# Mutating a nanobody against a DUF982 domain-containing protein

A helix-borne glutamate, flanked by aromatic side chains, marks the binding site on the target, a DUF982 domain-containing protein from Rhizobiaceae. All structures and outcomes below come from evaluating computer-generated interfaces, and none is measured.

Target sequence: MASVITILFSSRWRRSVNVGTDDLLSLQIRGPADAIRHMRENFRCKSGPTYWHAFELCHAAVRGELQTEFARAPFVAACAEDDAVARGG

Starting nanobody: QVQLQESGGGLVQAGGSLRLSCAASGTLSGPYAMGWYRQAPGKEREFVATITYTRFPFYADSVKGRFTISRDNAKNTVYLQMNSLKPEDTAVYYCAVHPYSSPTERYWGQGTQVTVSS

Folding the sequences together gives this model.
Amino acid sequence: MASVITILFSSRWRRSVNVGTDDLLSLQIRGPADAIRHMRENFRCKSGPTYWHAFELCHAAVRGELQTEFARAPFVAACAEDDAVARGG
Amino acid sequence: QVQLQESGGGLVQAGGSLRLSCAASGTLSGPYAMGWYRQAPGKEREFVATITYTRFPFYADSVKGRFTISRDNAKNTVYLQMNSLKPEDTAVYYCAVHPYSSPTERYWGQGTQVTVSS
Repeated sequence: MASVITILFSSRWRRSVNVGTDDLLSLQIRGPADAIRHMRENFRCKSGPTYWHAFELCHAAVRGELQTEFARAPFVAACAEDDAVARGG
Repeated sequence: QVQLQESGGGLVQAGGSLRLSCAASGTLSGPYAMGWYRQAPGKEREFVATITYTRFPFYADSVKGRFTISRDNAKNTVYLQMNSLKPEDTAVYYCAVHPYSSPTERYWGQGTQVTVSS
């Protein structure tokens, strides 16, 4: 029997998040599913409360438990923290 | 495989309370969310509440303020405290585990019946 839970893989934020410090190297993250993939594949530090908050809320948004738009700010905060680790390292 | 065992269902008068428990066992690698869904006769299974690995809860609008989800990570157990129960809460309640390894991976329990009489 197929799952009855709606999965919102293609849901998008009203405004994408550009990650990276250079126009030529920036990546456009369009929504919570993209954000999960980006955090899993590209983050340097996958720990701490800011990371987990963003990761978990993006998962909840994909499951329809959180409105899609509400996962954006947590993701932006996680990106900023991961950028700070890169600069300080 | 992950096995889920629900308990705590039963018959209760409207306005009453029940507490559901669900213990997860088997091969659980990495963090996961846990939650509760319900299915009334003739209806689709619907979201009730989930709780993240770091214990952040989400609720369906129909249960906010009446139901409280919690978890004990040492026991791999999720709880649902259901207060101020209404006849429309009557359903089979299913426990679920959502591993963070995949947004679509999930495991289901067998369900426990909750019946609220008027």

Residues are numbered sequentially along each chain, without an antibody scheme. In the starting model, that glutamate, target E56, is hydrogen-bonded by binder T52, Y53 and T54 in CDR2 and Y100 in CDR3. Binder Y37, F47 and T50 meet target E65, while binder R45, R106 and W108 lie against the target's N-terminal segment. Each step mutates the best design so far.

## Step 1: F58Y

With F58Y in CDR2, the modelled interaction gets weaker. The phenylalanine rests against target L57, A60, E65 and L66. Tyrosine adds a hydrogen bond to target R63 but leaves both leucines, apparently a poor exchange.

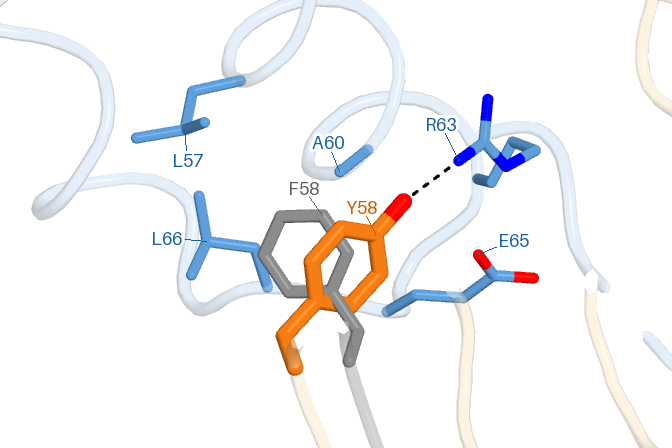
F58Y beside target L57, A60, R63, E65 and L66, with the old side chain gray, the new one orange and target residues blue. In every panel, a dashed line is a polar contact in that particular model; the text follows the consensus of the predictions, so the two can differ.

## Step 2: F58Y, R106W

Pairing F58Y with R106W makes predicted affinity fall sharply. Binder R106, in CDR3, originally touches target I5. The variant cannot be placed reliably, so contacts do not explain the larger loss.

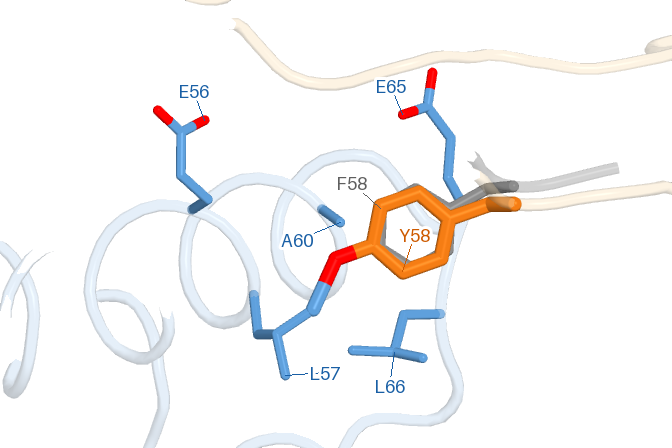
F58Y with target E56, L57, A60, E65 and L66.

## Step 3: Y53T, Y100D, S102E, P103M

Y53T, Y100D, S102E and P103M together are strongly disfavored by the calculation, and no dependable complex emerges. Binder Y100 normally nestles among target W52, F55, E56 and H59. Aspartate would remove that ring and bring negative charge near E56, although its effect is not isolated.

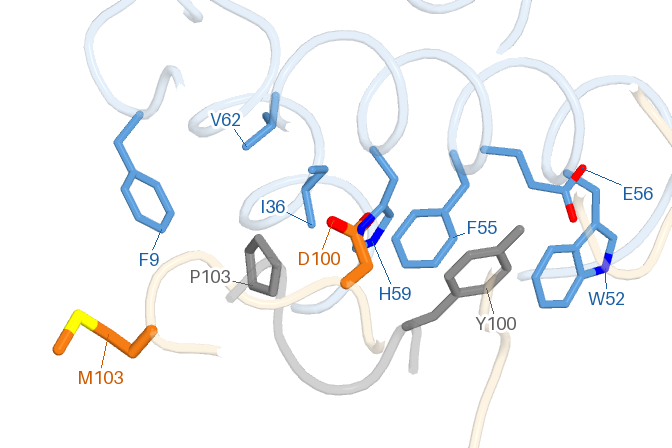
Y100D and P103M laid onto the earlier pose, near target F9, W52, F55, E56 and H59.

## Step 4: Y53F, Y100F, S101E, R106N

Computed binding goes far down with Y53F, Y100F, S101E and R106N. Phenylalanine at binder position 100 keeps the ring but lacks the hydroxyl that bonds to target E56. With the new geometry uncertain, that is only one possible cause.

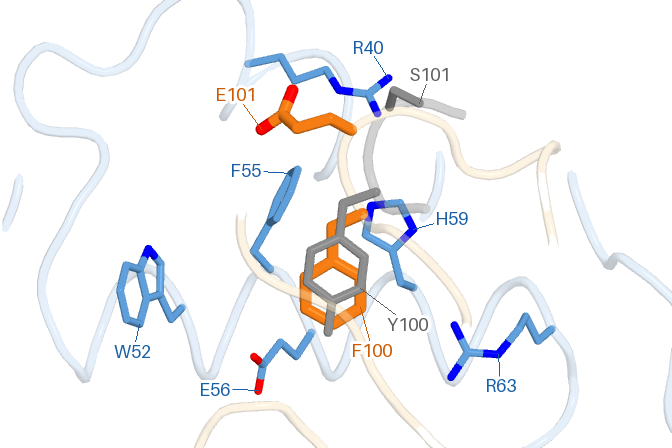
Y100F and S101E with target R40, W52, F55, E56 and H59.

## Step 5: Y53S

Y53S alone is far inferior by the score. Serine keeps the backbone hydrogen bond to target E56 and adds a side-chain bond, but binder T54 loses its hold on that glutamate. The new bond seems to disrupt a better arrangement.

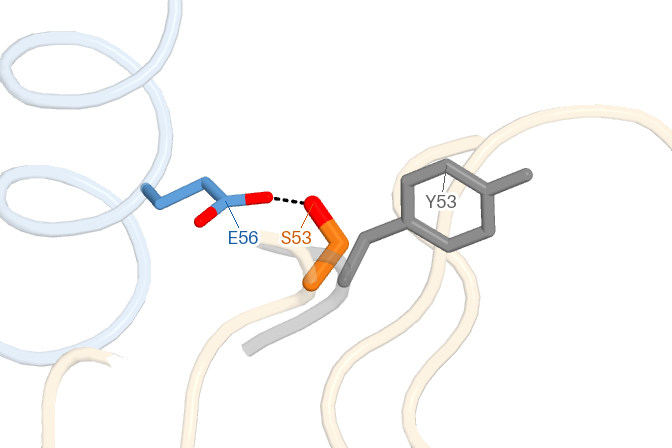
Y53S next to target E56.

## Step 6: T50N, T54R

T50N with T54R makes the modelled interaction much weaker. These CDR2 threonines hydrogen-bond to target E65 and E56, respectively. Losing their small hydroxyl side chains may be responsible, but the variant's contacts are unresolved.

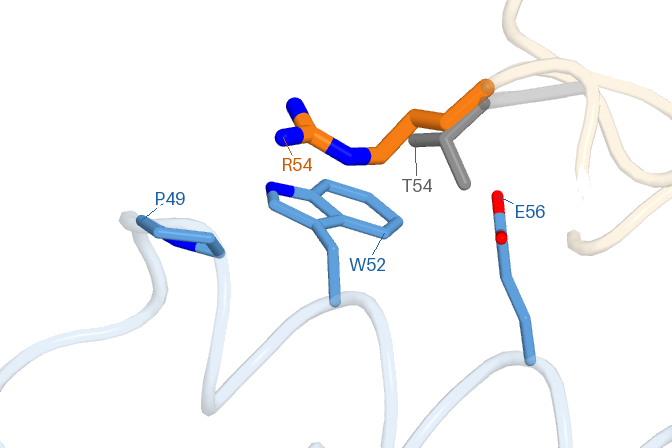
T54R with target P49, W52 and E56.

## Step 7: F56T, H98D, S101D, P103I

Predicted affinity falls steeply with F56T, H98D, S101D and P103I. Binder D98 gains a salt bridge to target R63, and I103 reaches beyond target F9 to I36 and H59. However, D98 sits near the like-charged target E65, binder position 56 loses its light touch on target H53, and binder Y37 and W108 leave target I5. These costs may outweigh the gains.

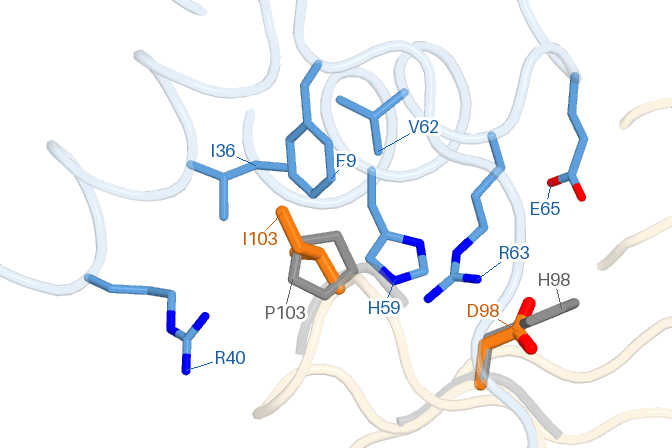
P103I and H98D with target F9, I36, H59, R63 and E65.

## Step 8: T50Y, Y100K

The calculation heavily disfavors T50Y with Y100K and gives no trustworthy placement. Tyrosine may be too bulky beside target E65, and lysine may substitute poorly for a ring against target W52 and F55.

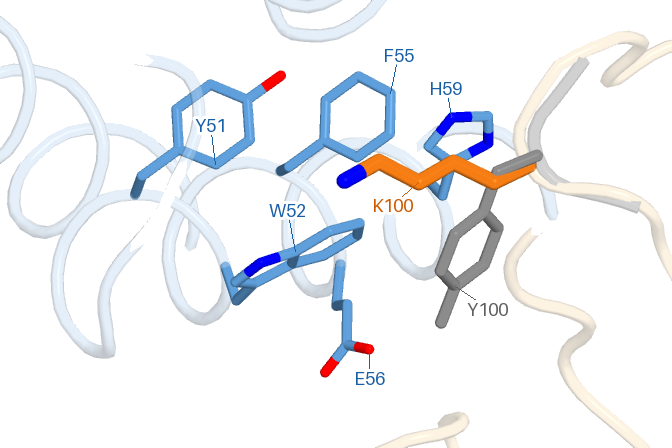
Y100K laid onto the earlier pose, among target W52, F55, E56 and H59.

## Step 9: T52D, H98Y, Y100I, R106L

The set T52D, H98Y, Y100I and R106L sends computed binding far down. Its contacts are uncertain, but binder positions 52 and 100 both lose hydroxyls that bond to target E56, and the new aspartate could repel that glutamate.

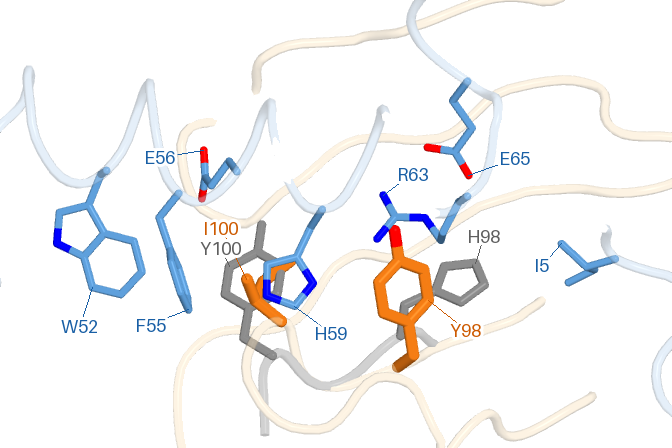
Y100I and H98Y laid onto the earlier pose, near target W52, E56, H59, R63 and E65.

## Step 10: P31W, A33W, Y53H, F58L

Combining P31W, A33W, Y53H and F58L is far inferior by the score. In CDR1, P31 lies against target W52, and binder A33 grazes target R63. Tryptophans might crowd these spots, though no reliable structure confirms it.

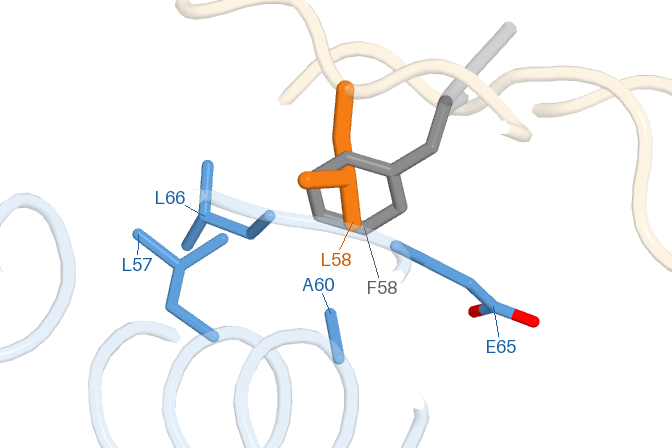
F58L with target L57, A60, E65 and L66.

## Step 11: T104G

With T104G in CDR3, predicted affinity rises, and this variant replaces the starting sequence as the best design so far. Glycine only brushes target I7 and F9, and binder positions 103 and 104 both give up their packing against F9. The contacts do not explain the gain; added backbone freedom is one possibility.

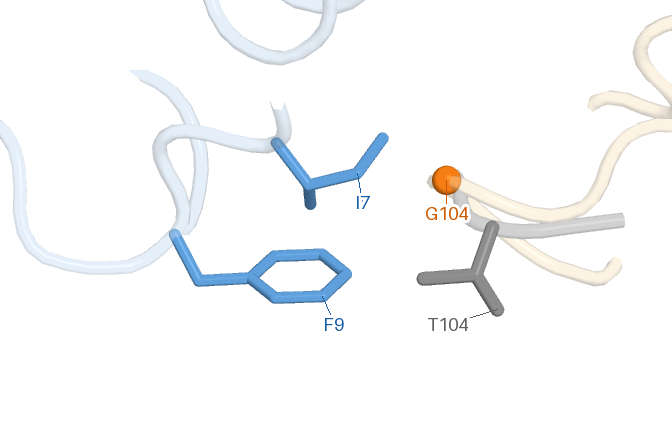
T104G beside target I7 and F9.

## Step 12: Y53F

Y53F leaves computed binding about the same and is not kept. The backbone hydrogen bond to target E56 persists. Set beside Y53S, this suggests that the ring matters here while the hydroxyl is dispensable.

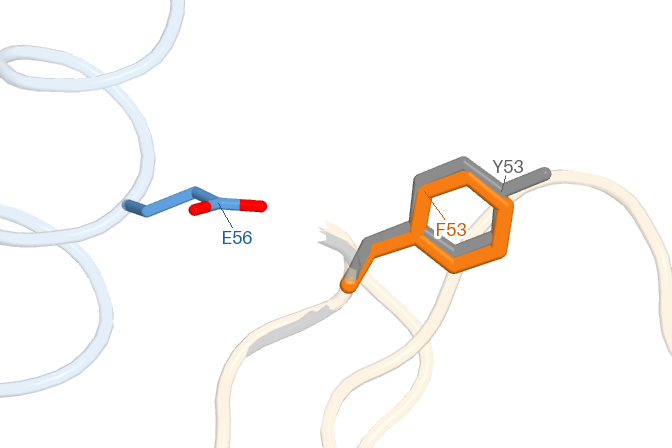
Y53F next to target E56.

## Step 13: T54R

On its own, T54R makes the modelled interaction much weaker. Arginine preserves the packing against target W52 and E56 and the backbone bond to E56, but the side-chain hydrogen bond disappears. An opposite charge apparently cannot replace a short, well-placed hydroxyl.

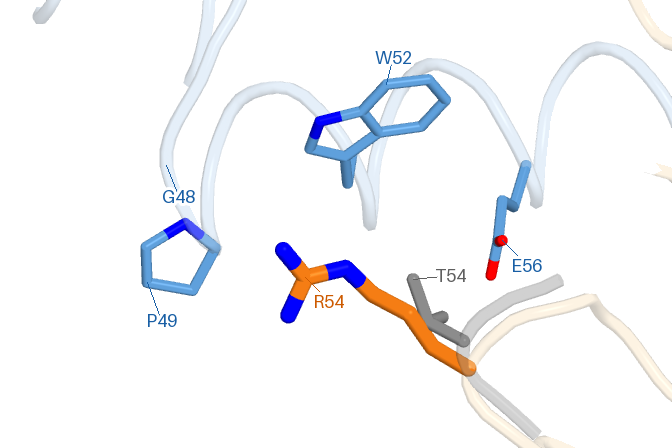
T54R with target G48, P49, W52 and E56.

## Step 14: T50F, Y100F

T50F plus Y100F is strongly disfavored by the calculation. The mutations remove hydroxyls that bond to target E65 and E56, respectively, and add bulk at binder position 50. The complex is poorly defined, and either mutation could be responsible.

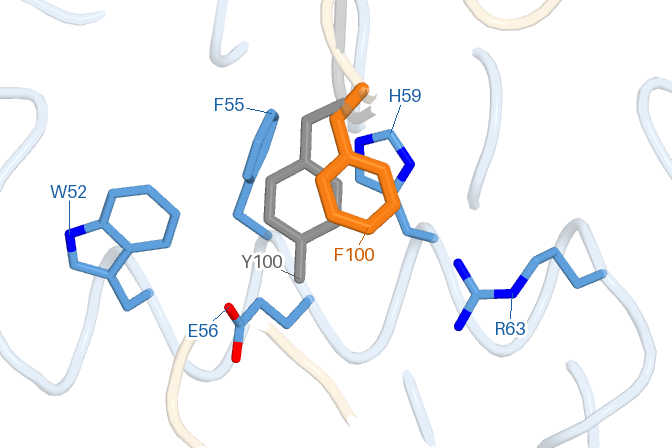
Y100F laid onto the earlier pose, among target W52, F55, E56 and H59.

## Step 15: Y53F, F58I

Computed binding goes up with Y53F and F58I, and both are carried forward. Isoleucine only skims target A60, E65 and L66, but binder F56 now meets target L57, while binder Y37 gains packing and H98 a hydrogen bond with target E65. Since Y53F alone is neutral, F58I probably drives the gain, perhaps by letting its neighbors settle closer.

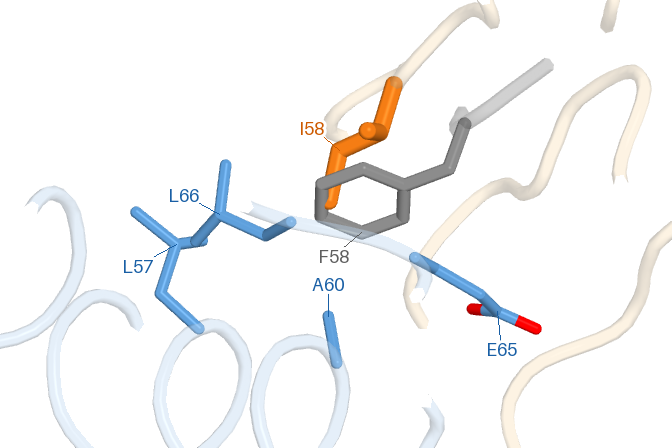
F58I with target L57, A60, E65 and L66.

## Step 16: P103I

Predicted affinity is essentially unchanged by P103I, which is set aside. Proline touches target H59, whereas isoleucine reaches target F9, A33, I36, R37 and V62. Binder R106 loses its hydrogen bond to the backbone of target R63, possibly offsetting the wider packing.

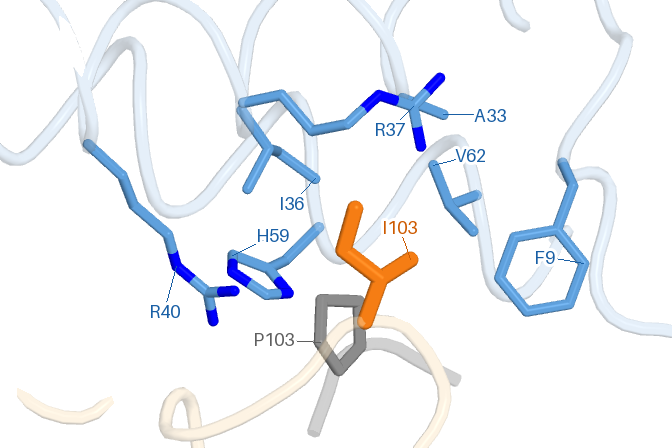
P103I among target F9, A33, I36, R37, H59 and V62.

## Step 17: A33P, F56I

The binder mutations A33P and F56I together are far inferior by the score. Proline presses more closely on target R63, but isoleucine loses the phenylalanine's packing against target H53 and L57. Either the missing ring or proline's backbone constraint could account for this.

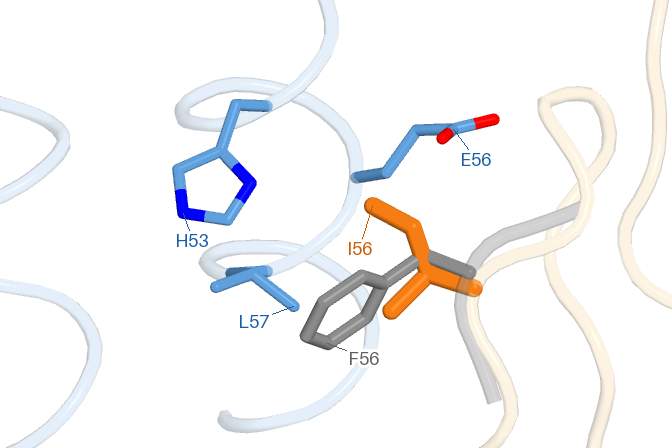
F56I beside target H53, E56 and L57.

## Step 18: H98D, S101D, P103I, E105L

With H98D, S101D, P103I and E105L, the modelled interaction gets stronger, and all are kept. Binder position 98 trades a hydrogen bond to target E65 for a salt bridge to R63. Binder I103 contacts target I7 and H59, while D101 and L105 make only glancing contact. Binder G104 and R106 now pair backbone to backbone with target I5 and S3, though binder T50 loses its bond to target E65.

Step 7 shares three of these mutations, the salt bridge and the backbone pairing, so their value appears to depend on the surrounding sequence.

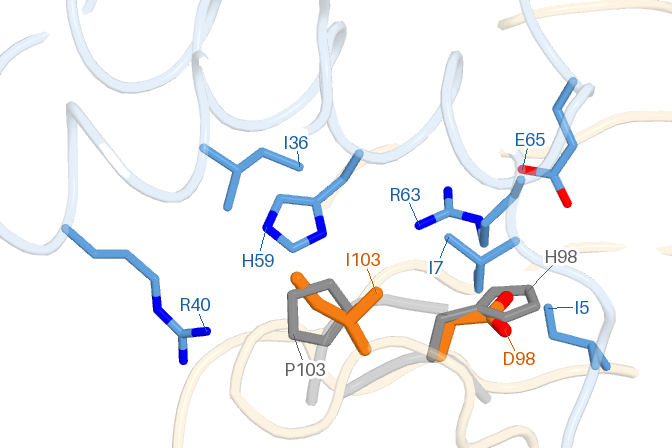
P103I and H98D with target I7, H59, R63 and E65.

## The resulting design

The best design overall comes from step 18 and carries Y53F, F58I, H98D, S101D, P103I, T104G and E105L. It is far superior to the start by the score, and its interface is predicted with confidence.

Final sequence: QVQLQESGGGLVQAGGSLRLSCAASGTLSGPYAMGWYRQAPGKEREFVATITFTRFPIYADSVKGRFTISRDNAKNTVYLQMNSLKPEDTAVYYCAVDPYDSIGLRYWGQGTQVTVSS

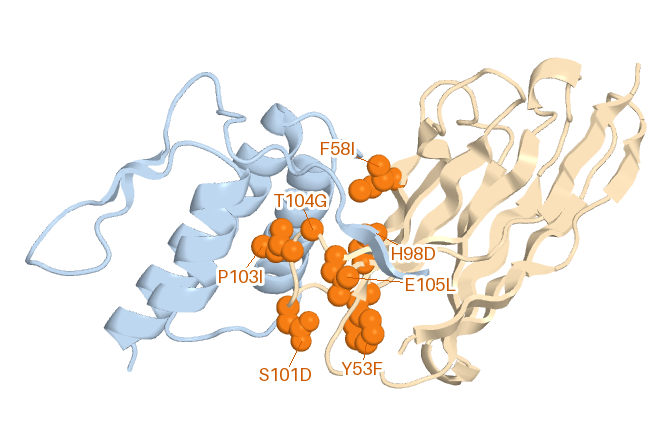
The whole final complex, with the target pale blue, the binder pale orange and side chains that differ from the start as orange spheres.

## What the target wants from a binder

The predictions favor hydroxyl groups around target E56, supplied by binder T52, T54 and Y100, with the Y100 ring against target W52, F55 and H59. The evidence is most direct for T54; every Y100 variant fares poorly, but always alongside other mutations.

In CDR2, the favored pattern is an aromatic ring at 53, phenylalanine at 56 against target H53 and L57, isoleucine at 58, and threonine at 50, which joins binder Y37 and F47 around target E65. In CDR3, glycine is favored at 104. On that background, the calculation also favors a combination that includes aspartate at 98 facing target R63, isoleucine at 103 and backbone pairing along the target's N-terminal segment.

The predictions argue against serine at binder position 53, arginine at 54 and tyrosine at 58. Less certainly, they also disfavor bulky rings at 31, 33 or 50, and replacing F56 or Y100.